Side-chain swaps in an antibody Fv against ribosome hibernation promoting factor

The starting design was an antibody Fv set against a helical face of ribosome hibernation promoting factor from Planctomycetota. The sequence used may be a single domain of that protein.

Target: MQLTVKSRHVEVPEEIRKYAETKASKLPRFLDRISAIEFVLDQESDLWTAELIVKVDRASDFVAKETGPDRYALIDSIVEKVERQLIRHKEKVKDHHPRQNH

Starting Fv: VH: QVQLQQSGPELVKPGASVKISCKASGYTFTDYEMNWVKQRPGQGLEWIGRIIPLMDSANYSEKFKGKATLTADKSSSTAYMHLSSLTSVDSAVYFCARKPLFRRPLFGMDYWGQGTSVTVSS VL: DILLTQSPAILSVSPGERVSLSCRASQSVVLALHWYQQRTNGSPRPLIKYASTLESGIPSRFSGSGSGTDFTLNINSVESEDIADYFCQQDFGTTTTFGAGTKLELK

Every structure here was modelled, and each gain, loss or neutral result was a computed estimate, not a measurement. Numbering runs sequentially along each chain. Binder residues are marked VH or VL, and unmarked residues belong to the target.

VL lay along the helix running from Lys18 to Arg29, while the second and third VH loops reached Phe30 and the helix carrying Asp76, Glu80 and Ile87. VH Glu33 formed a salt bridge with Arg29, and VL Asp91 formed one with Lys26. Each mutant was compared with the parent, meaning the best design up to that point.

In our computational screen, VH R50K/L54M with VL F92P/T94Q was predicted to weaken binding greatly. In the parent, VH Arg50 had rested against Arg29 despite their like charges, VH Leu54 against Ile87, VL Phe92 against Ser25, and VL Thr94 against Pro28 and Arg29. The mutant had no reliable pose. Proline may have distorted the third VL loop, but no swap could be singled out.

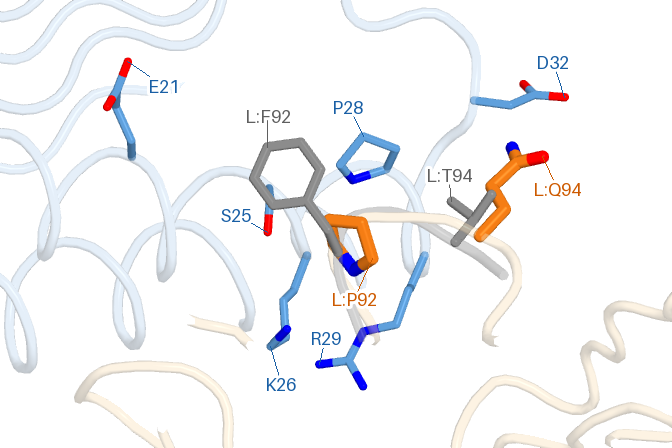
VL T94Q/F92P overlaid on the parent's pose near Ser25, Pro28 and Arg29, with old side chains gray, new ones orange and target residues blue. Dashes in these pictures mark polar contacts in a single prediction; the discussion ignores those that don't recur across predictions.

The VH D56G/R104L plus VL L31P/D91V variant was predicted to bind much worse, and its placement was uncertain. VH Asp56 had only grazed Lys94, and VH Arg104 had leaned on Asp76. Valine could not keep the salt bridge from VL Asp91 to Lys26, and proline might have upset the backbone hydrogen bond from VL Leu31 to Thr22.

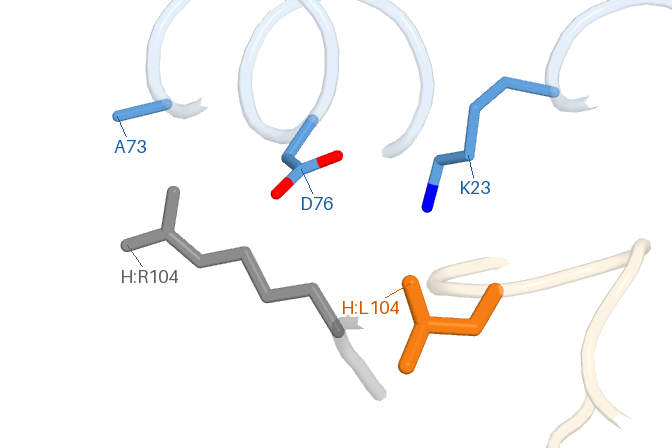
VH R104L laid onto the parent's pose beside Lys23, Ala73 and Asp76.

Incorporating VH D56Q and VL A32Q/D91Q/G93Q was expected to reduce affinity sharply. No dependable complex emerged. VL Ala32 had sat at the edge of Thr22 and Lys26, and VL Gly93 had bonded backbone to backbone with Ser25. Glutamines may have crowded these spots, while the charge facing Lys26 was also removed.

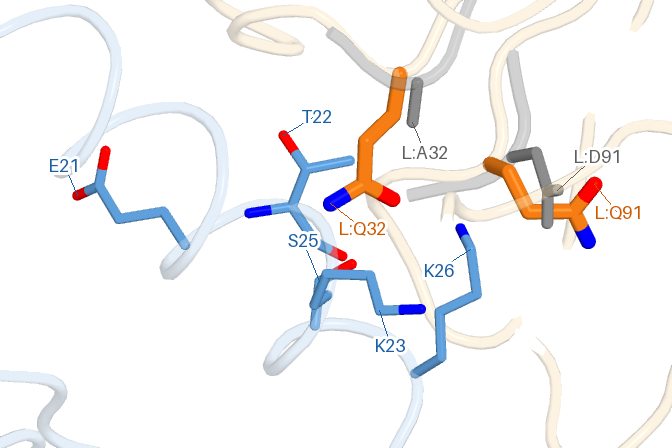
VL A32Q/D91Q on the parent's pose, with Thr22, Ser25 and Lys26.

I called VH L101I/F102W/R104E with VL L31D a heavy loser for predicted binding. VH Leu101 had covered Phe30, and VH Phe102 had spanned Glu80, Glu83, Arg84 and Ile87. With no trustworthy pose, I could only suspect that tryptophan was too bulky, that glutamate repelled Asp76, or that aspartate could not replace the packing of VL Leu31 on Lys18 and Thr22.

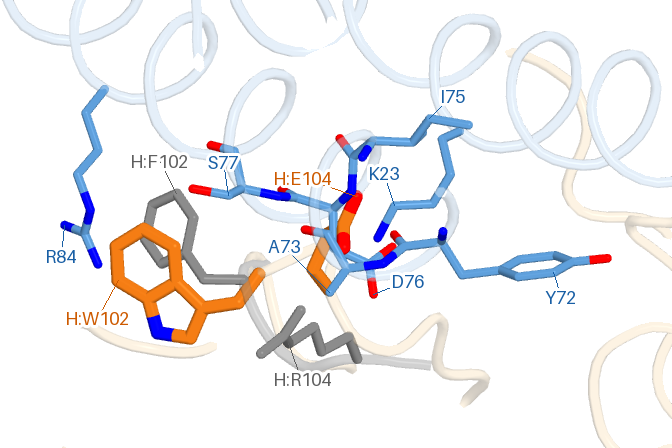
VH F102W/R104E superimposed on the parent's pose near Lys23, Asp76 and Arg84.

Predicted affinity after VH E33W/L106D and VL L31Y/G93S was greatly reduced. The model could not place this mutant with confidence. It gave up the acid facing Arg29, put a charge where VH Leu106 had lain along Lys23, and enlarged the VL side chains beside Thr22 and Ser25. Any of these could have contributed.

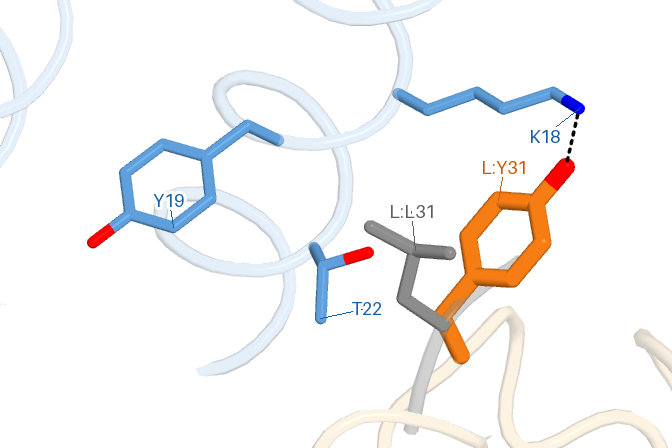
VL L31Y with Lys18, Tyr19 and Thr22.

I looked at VH E33M/L54I with VL D91L/F92Y, and the prediction was far weaker binding, without a settled pose. The swaps beside Ile87 and Ser25 were chemically mild. The other two replaced the acids paired with Arg29 and Lys26 by hydrophobic residues, which seemed the likelier problem on such a basic patch.

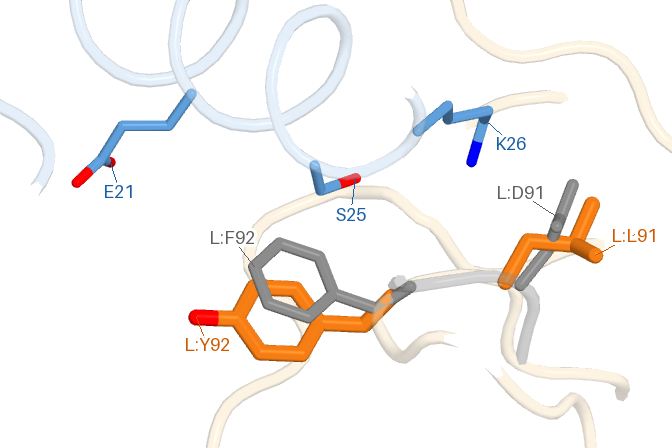
VL F92Y/D91L placed on the parent's pose next to Glu21, Ser25 and Lys26.

In the screen, VH M55F alone was predicted to weaken binding severely. VH Met55 had nestled among Phe30, Ile87 and Lys90, with its backbone hydrogen-bonded to Lys94. Phenylalanine kept the hydrophobic character, yet left no credible pose. I inferred that a rigid ring suited this spot less well than a flexible aliphatic chain.

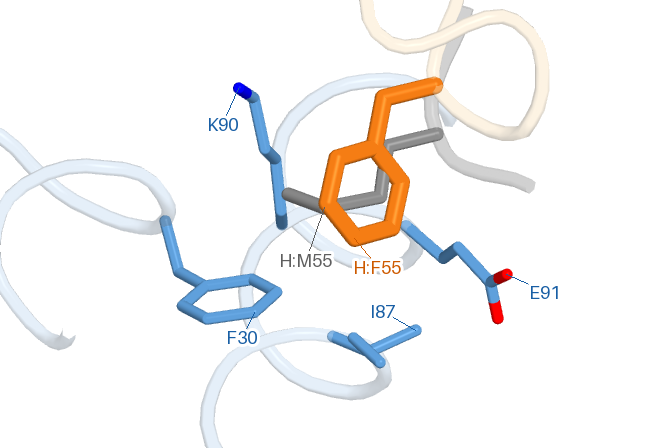
VH M55F among Phe30, Ile87, Lys90 and Glu91.

The VH P105G variant was predicted to bind better. Proline had only brushed Tyr19, whereas the glycine backbone hydrogen-bonded to Tyr19, Lys23 and Asp76. Glycine frees an amide hydrogen and permits turns that proline forbids, which likely let the loop settle onto these polar groups. VH Phe102 lost its packing on Glu80 and Arg84, apparently an affordable cost. This mutant became the parent.

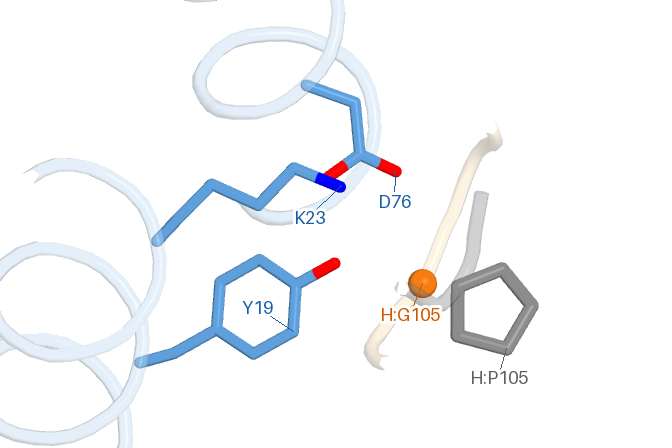
VH P105G with Tyr19, Lys23 and Asp76.

Incorporating VL Y50I was expected to reduce affinity. In the new parent, VL Tyr50 lay against Thr22 and hydrogen-bonded to Lys26. Isoleucine, shorter and lacking a hydroxyl, made no lasting contact. VL Asp91 gained a salt bridge to Arg29 and VL Gly93 a backbone hydrogen bond to it, but these evidently did not compensate. The tyrosine stayed.

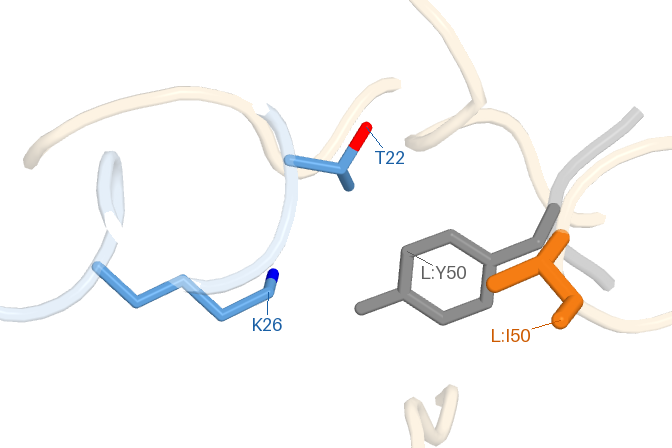
VL Y50I beside Thr22 and Lys26.

I rated VH L54T with VL Y50N/D91T/F92W a large predicted loss. VH Leu54 had by then only skimmed Ile87. The VL swaps removed the tyrosine and aspartate that held Lys26 and put a larger ring by Ser25. Disturbed pairing with Lys26 was a plausible cause, though the pose was too uncertain to check.

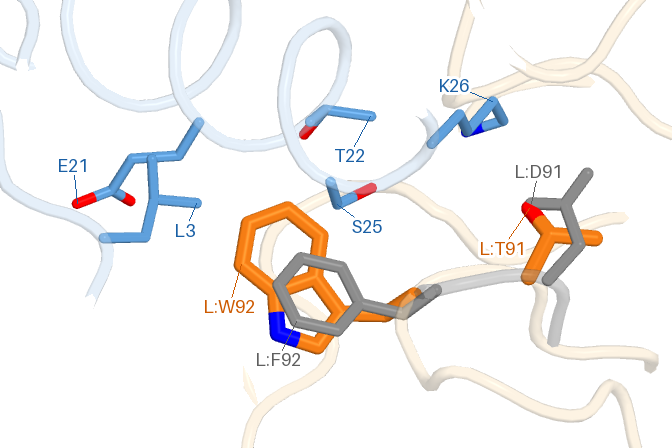
VL F92W/D91T modelled on the parent's pose near Thr22, Ser25 and Lys26.

Computed affinity after VH R104K/L106Q and VL G93S/T94R fell steeply, and no convincing pose remained. VH Arg104 had been making only light contact, but VH Leu106 had rested on Tyr19, Thr22 and Lys23, where glutamine offered less hydrophobic surface. Serine may have disturbed the backbone bond to Ser25, and arginine at VL 94 would have brought a like charge toward Arg29.

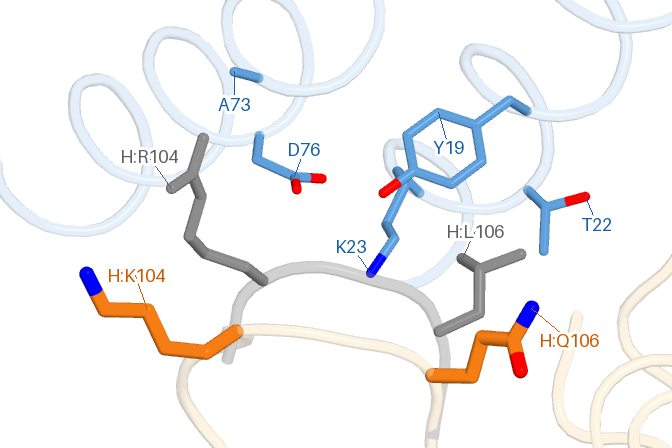
VH L106Q/R104K with Tyr19, Thr22, Lys23 and Asp76.

I examined VH R50S/I52K/F102P/L106G, and the predicted call was much poorer binding. VH Arg50 and VH Ile52 had flanked Arg29, so the new lysine risked repulsion there. Proline and glycine stripped away the side chains covering Phe30, Glu83 and Ile87 on one side and Tyr19, Thr22 and Lys23 on the other. No reliable pose was available to separate these effects.

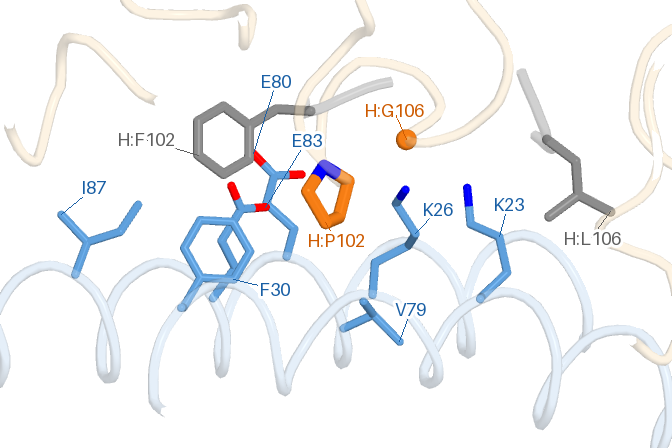
VH F102P/L106G near Lys23, Phe30, Glu83 and Ile87.

Screened alone, VH R104K was predicted to leave binding about unchanged. Arginine had glanced off Lys23, Ala73 and Asp76, and lysine touched Lys23 and Asp76 just as lightly. This suggested that the earlier mutant containing R104K had suffered from its other swaps. The parent was kept.

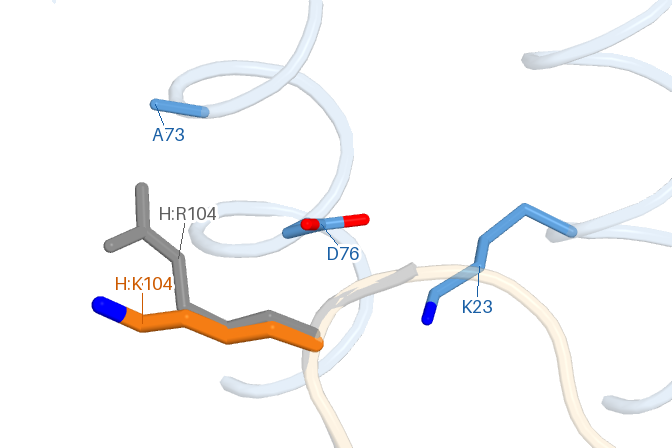
VH R104K alongside Lys23, Ala73 and Asp76.

The VH E33Y/L101Y plus VL L31E/T94M variant was computed to bind far worse, and could not be positioned reliably. It removed the acid paired with Arg29 and put a charge in place of VL Leu31. Larger side chains also replaced VH Leu101 against Phe30 and VL Thr94 against Pro28 and Arg29. Lost pairing and crowding were both possible explanations.

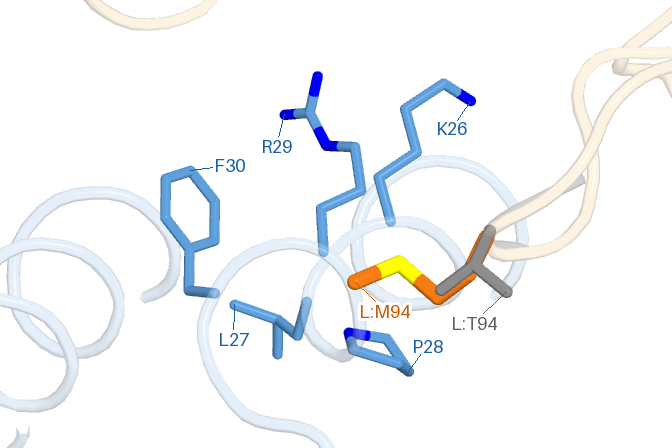
VL T94M overlaid on the parent's pose by Pro28, Arg29 and Phe30.

Incorporating VH M55L/R103T/F107R and VL T96D was expected to boost affinity. VL Asp96 formed a salt bridge with Arg29, where threonine had made no steady contact. VH Leu55 kept the packing on Phe30, Ile87 and Lys90 but lost the backbone bond to Lys94. VH Thr103 preserved a backbone bond to Lys23, and VH 107 stayed clear of the target.

Elsewhere, VH Leu54 regained Ile87 and VH Phe102 regained Glu80 and Arg84, while VL Gly93 lost its bond to Ser25. The added acid was an attractive explanation, but was never tested alone. All four swaps went into the parent.

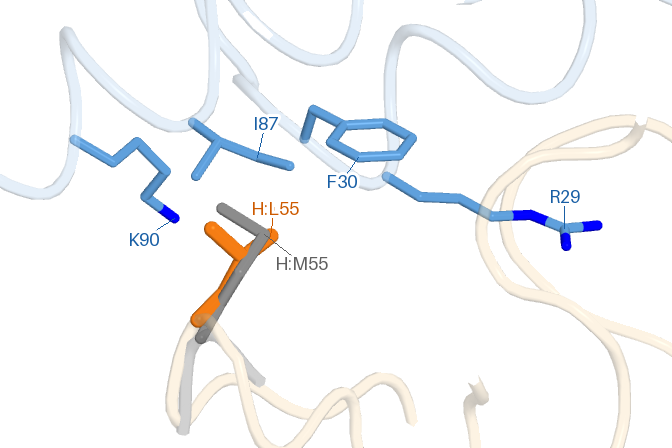
VH M55L with Arg29, Phe30, Ile87 and Lys90.

I called VH F102L/R104S with VL L31I/E55D a winner for predicted binding. VH Leu102 kept Glu80 and Glu83 but released Arg84 and Ile87. VH Ser104 hydrogen-bonded to Glu80, replacing the salt bridge that arginine had made in this parent. VL Ile31 retained the leucine's contacts and added Tyr19, while VL 55 remained off the interface.

VH Leu101 now reached Ile87, which VH Leu54 had left, and the VH Thr103 backbone bonded to Glu83. VH Lys74 came close to the like-charged Lys94. Smaller side chains may have let the third VH loop seat better, though the credit belonged to the whole set, which became the parent.

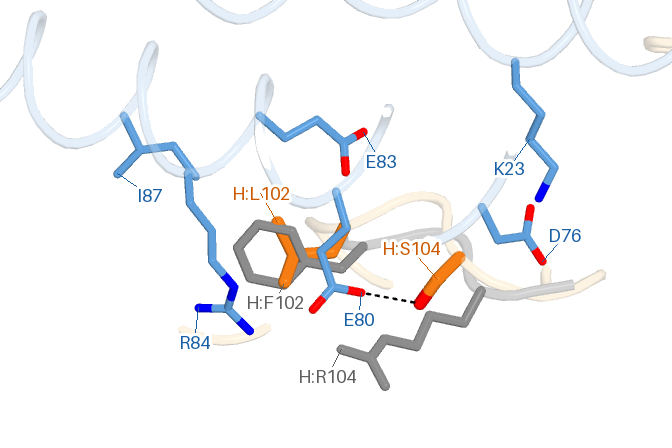
VH F102L/R104S near Glu80, Glu83, Arg84 and Ile87.

Predicted affinity after VH L55F and VL I31V/F92S/G93S dropped a long way. VL Val31 no longer reached Tyr19, and VL Ser92 hardly met Ser25, although VL Ser93 added a backbone bond to Lys26. VH Leu101 lost Ile87, VL Val30 lost Glu21, and VL Thr94 lost Pro28, suggesting a general loosening. VH Phe55 touched Phe30 as well as Ile87 and Lys90, so its contacts did not explain the drop, though phenylalanine there had also fared badly alone.

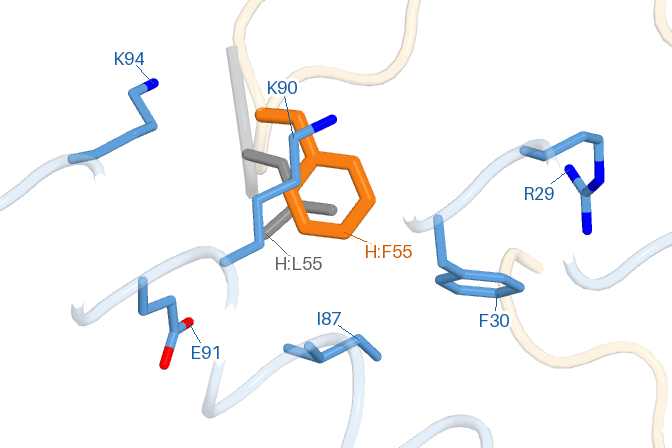
VH L55F among Phe30, Ile87, Lys90 and Lys94.

The best design overall carried VH M55L/F102L/R103T/R104S/P105G/F107R and VL L31I/E55D/T96D. It had a confidently modelled interface and was predicted to bind far better than the start.

Final Fv: VH: QVQLQQSGPELVKPGASVKISCKASGYTFTDYEMNWVKQRPGQGLEWIGRIIPLLDSANYSEKFKGKATLTADKSSSTAYMHLSSLTSVDSAVYFCARKPLLTSGLRGMDYWGQGTSVTVSS VL: DILLTQSPAILSVSPGERVSLSCRASQSVVIALHWYQQRTNGSPRPLIKYASTLDSGIPSRFSGSGSGTDFTLNINSVESEDIADYFCQQDFGTTDTFGAGTKLELK

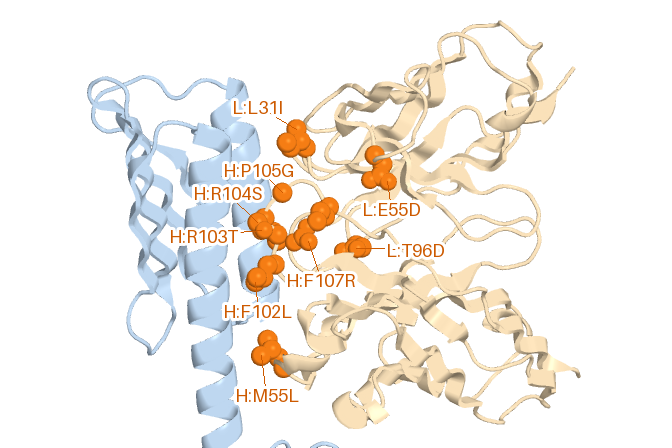
The whole final complex, with the target pale blue, the binder pale orange and side chains that differ from the start as orange spheres.

The predictions favored acids facing the target's basic patch, with VH Glu33 at Arg29 and VL Asp91 at Lys26, joined by the ring and hydroxyl of VL Tyr50. Every mutant lacking either acid fared poorly, though always alongside other swaps. The bridge from VL Asp96 was not seen in the final model.

They also favored aliphatic side chains at VH 55 and 101 over Phe30, Ile87 and Lys90, and at VH 106 and VL 31 around Tyr19 and Thr22. Glycine at VH 105 offered its backbone to Lys23 and Asp76, while small polar residues at VH 103 and 104 bonded to Glu83 and Glu80, with VH Leu102 packing against the same two glutamates. VL Phe92 and VL Thr94 covered Ser25, Pro28 and Arg29.

The clearest things to avoid were phenylalanine at VH 55, proline at VH 105 and isoleucine in place of VL Tyr50. Evidence from combined swaps also argued, less firmly, against charged or bulky residues at VL 31 and against adding any side chain at VL Gly93.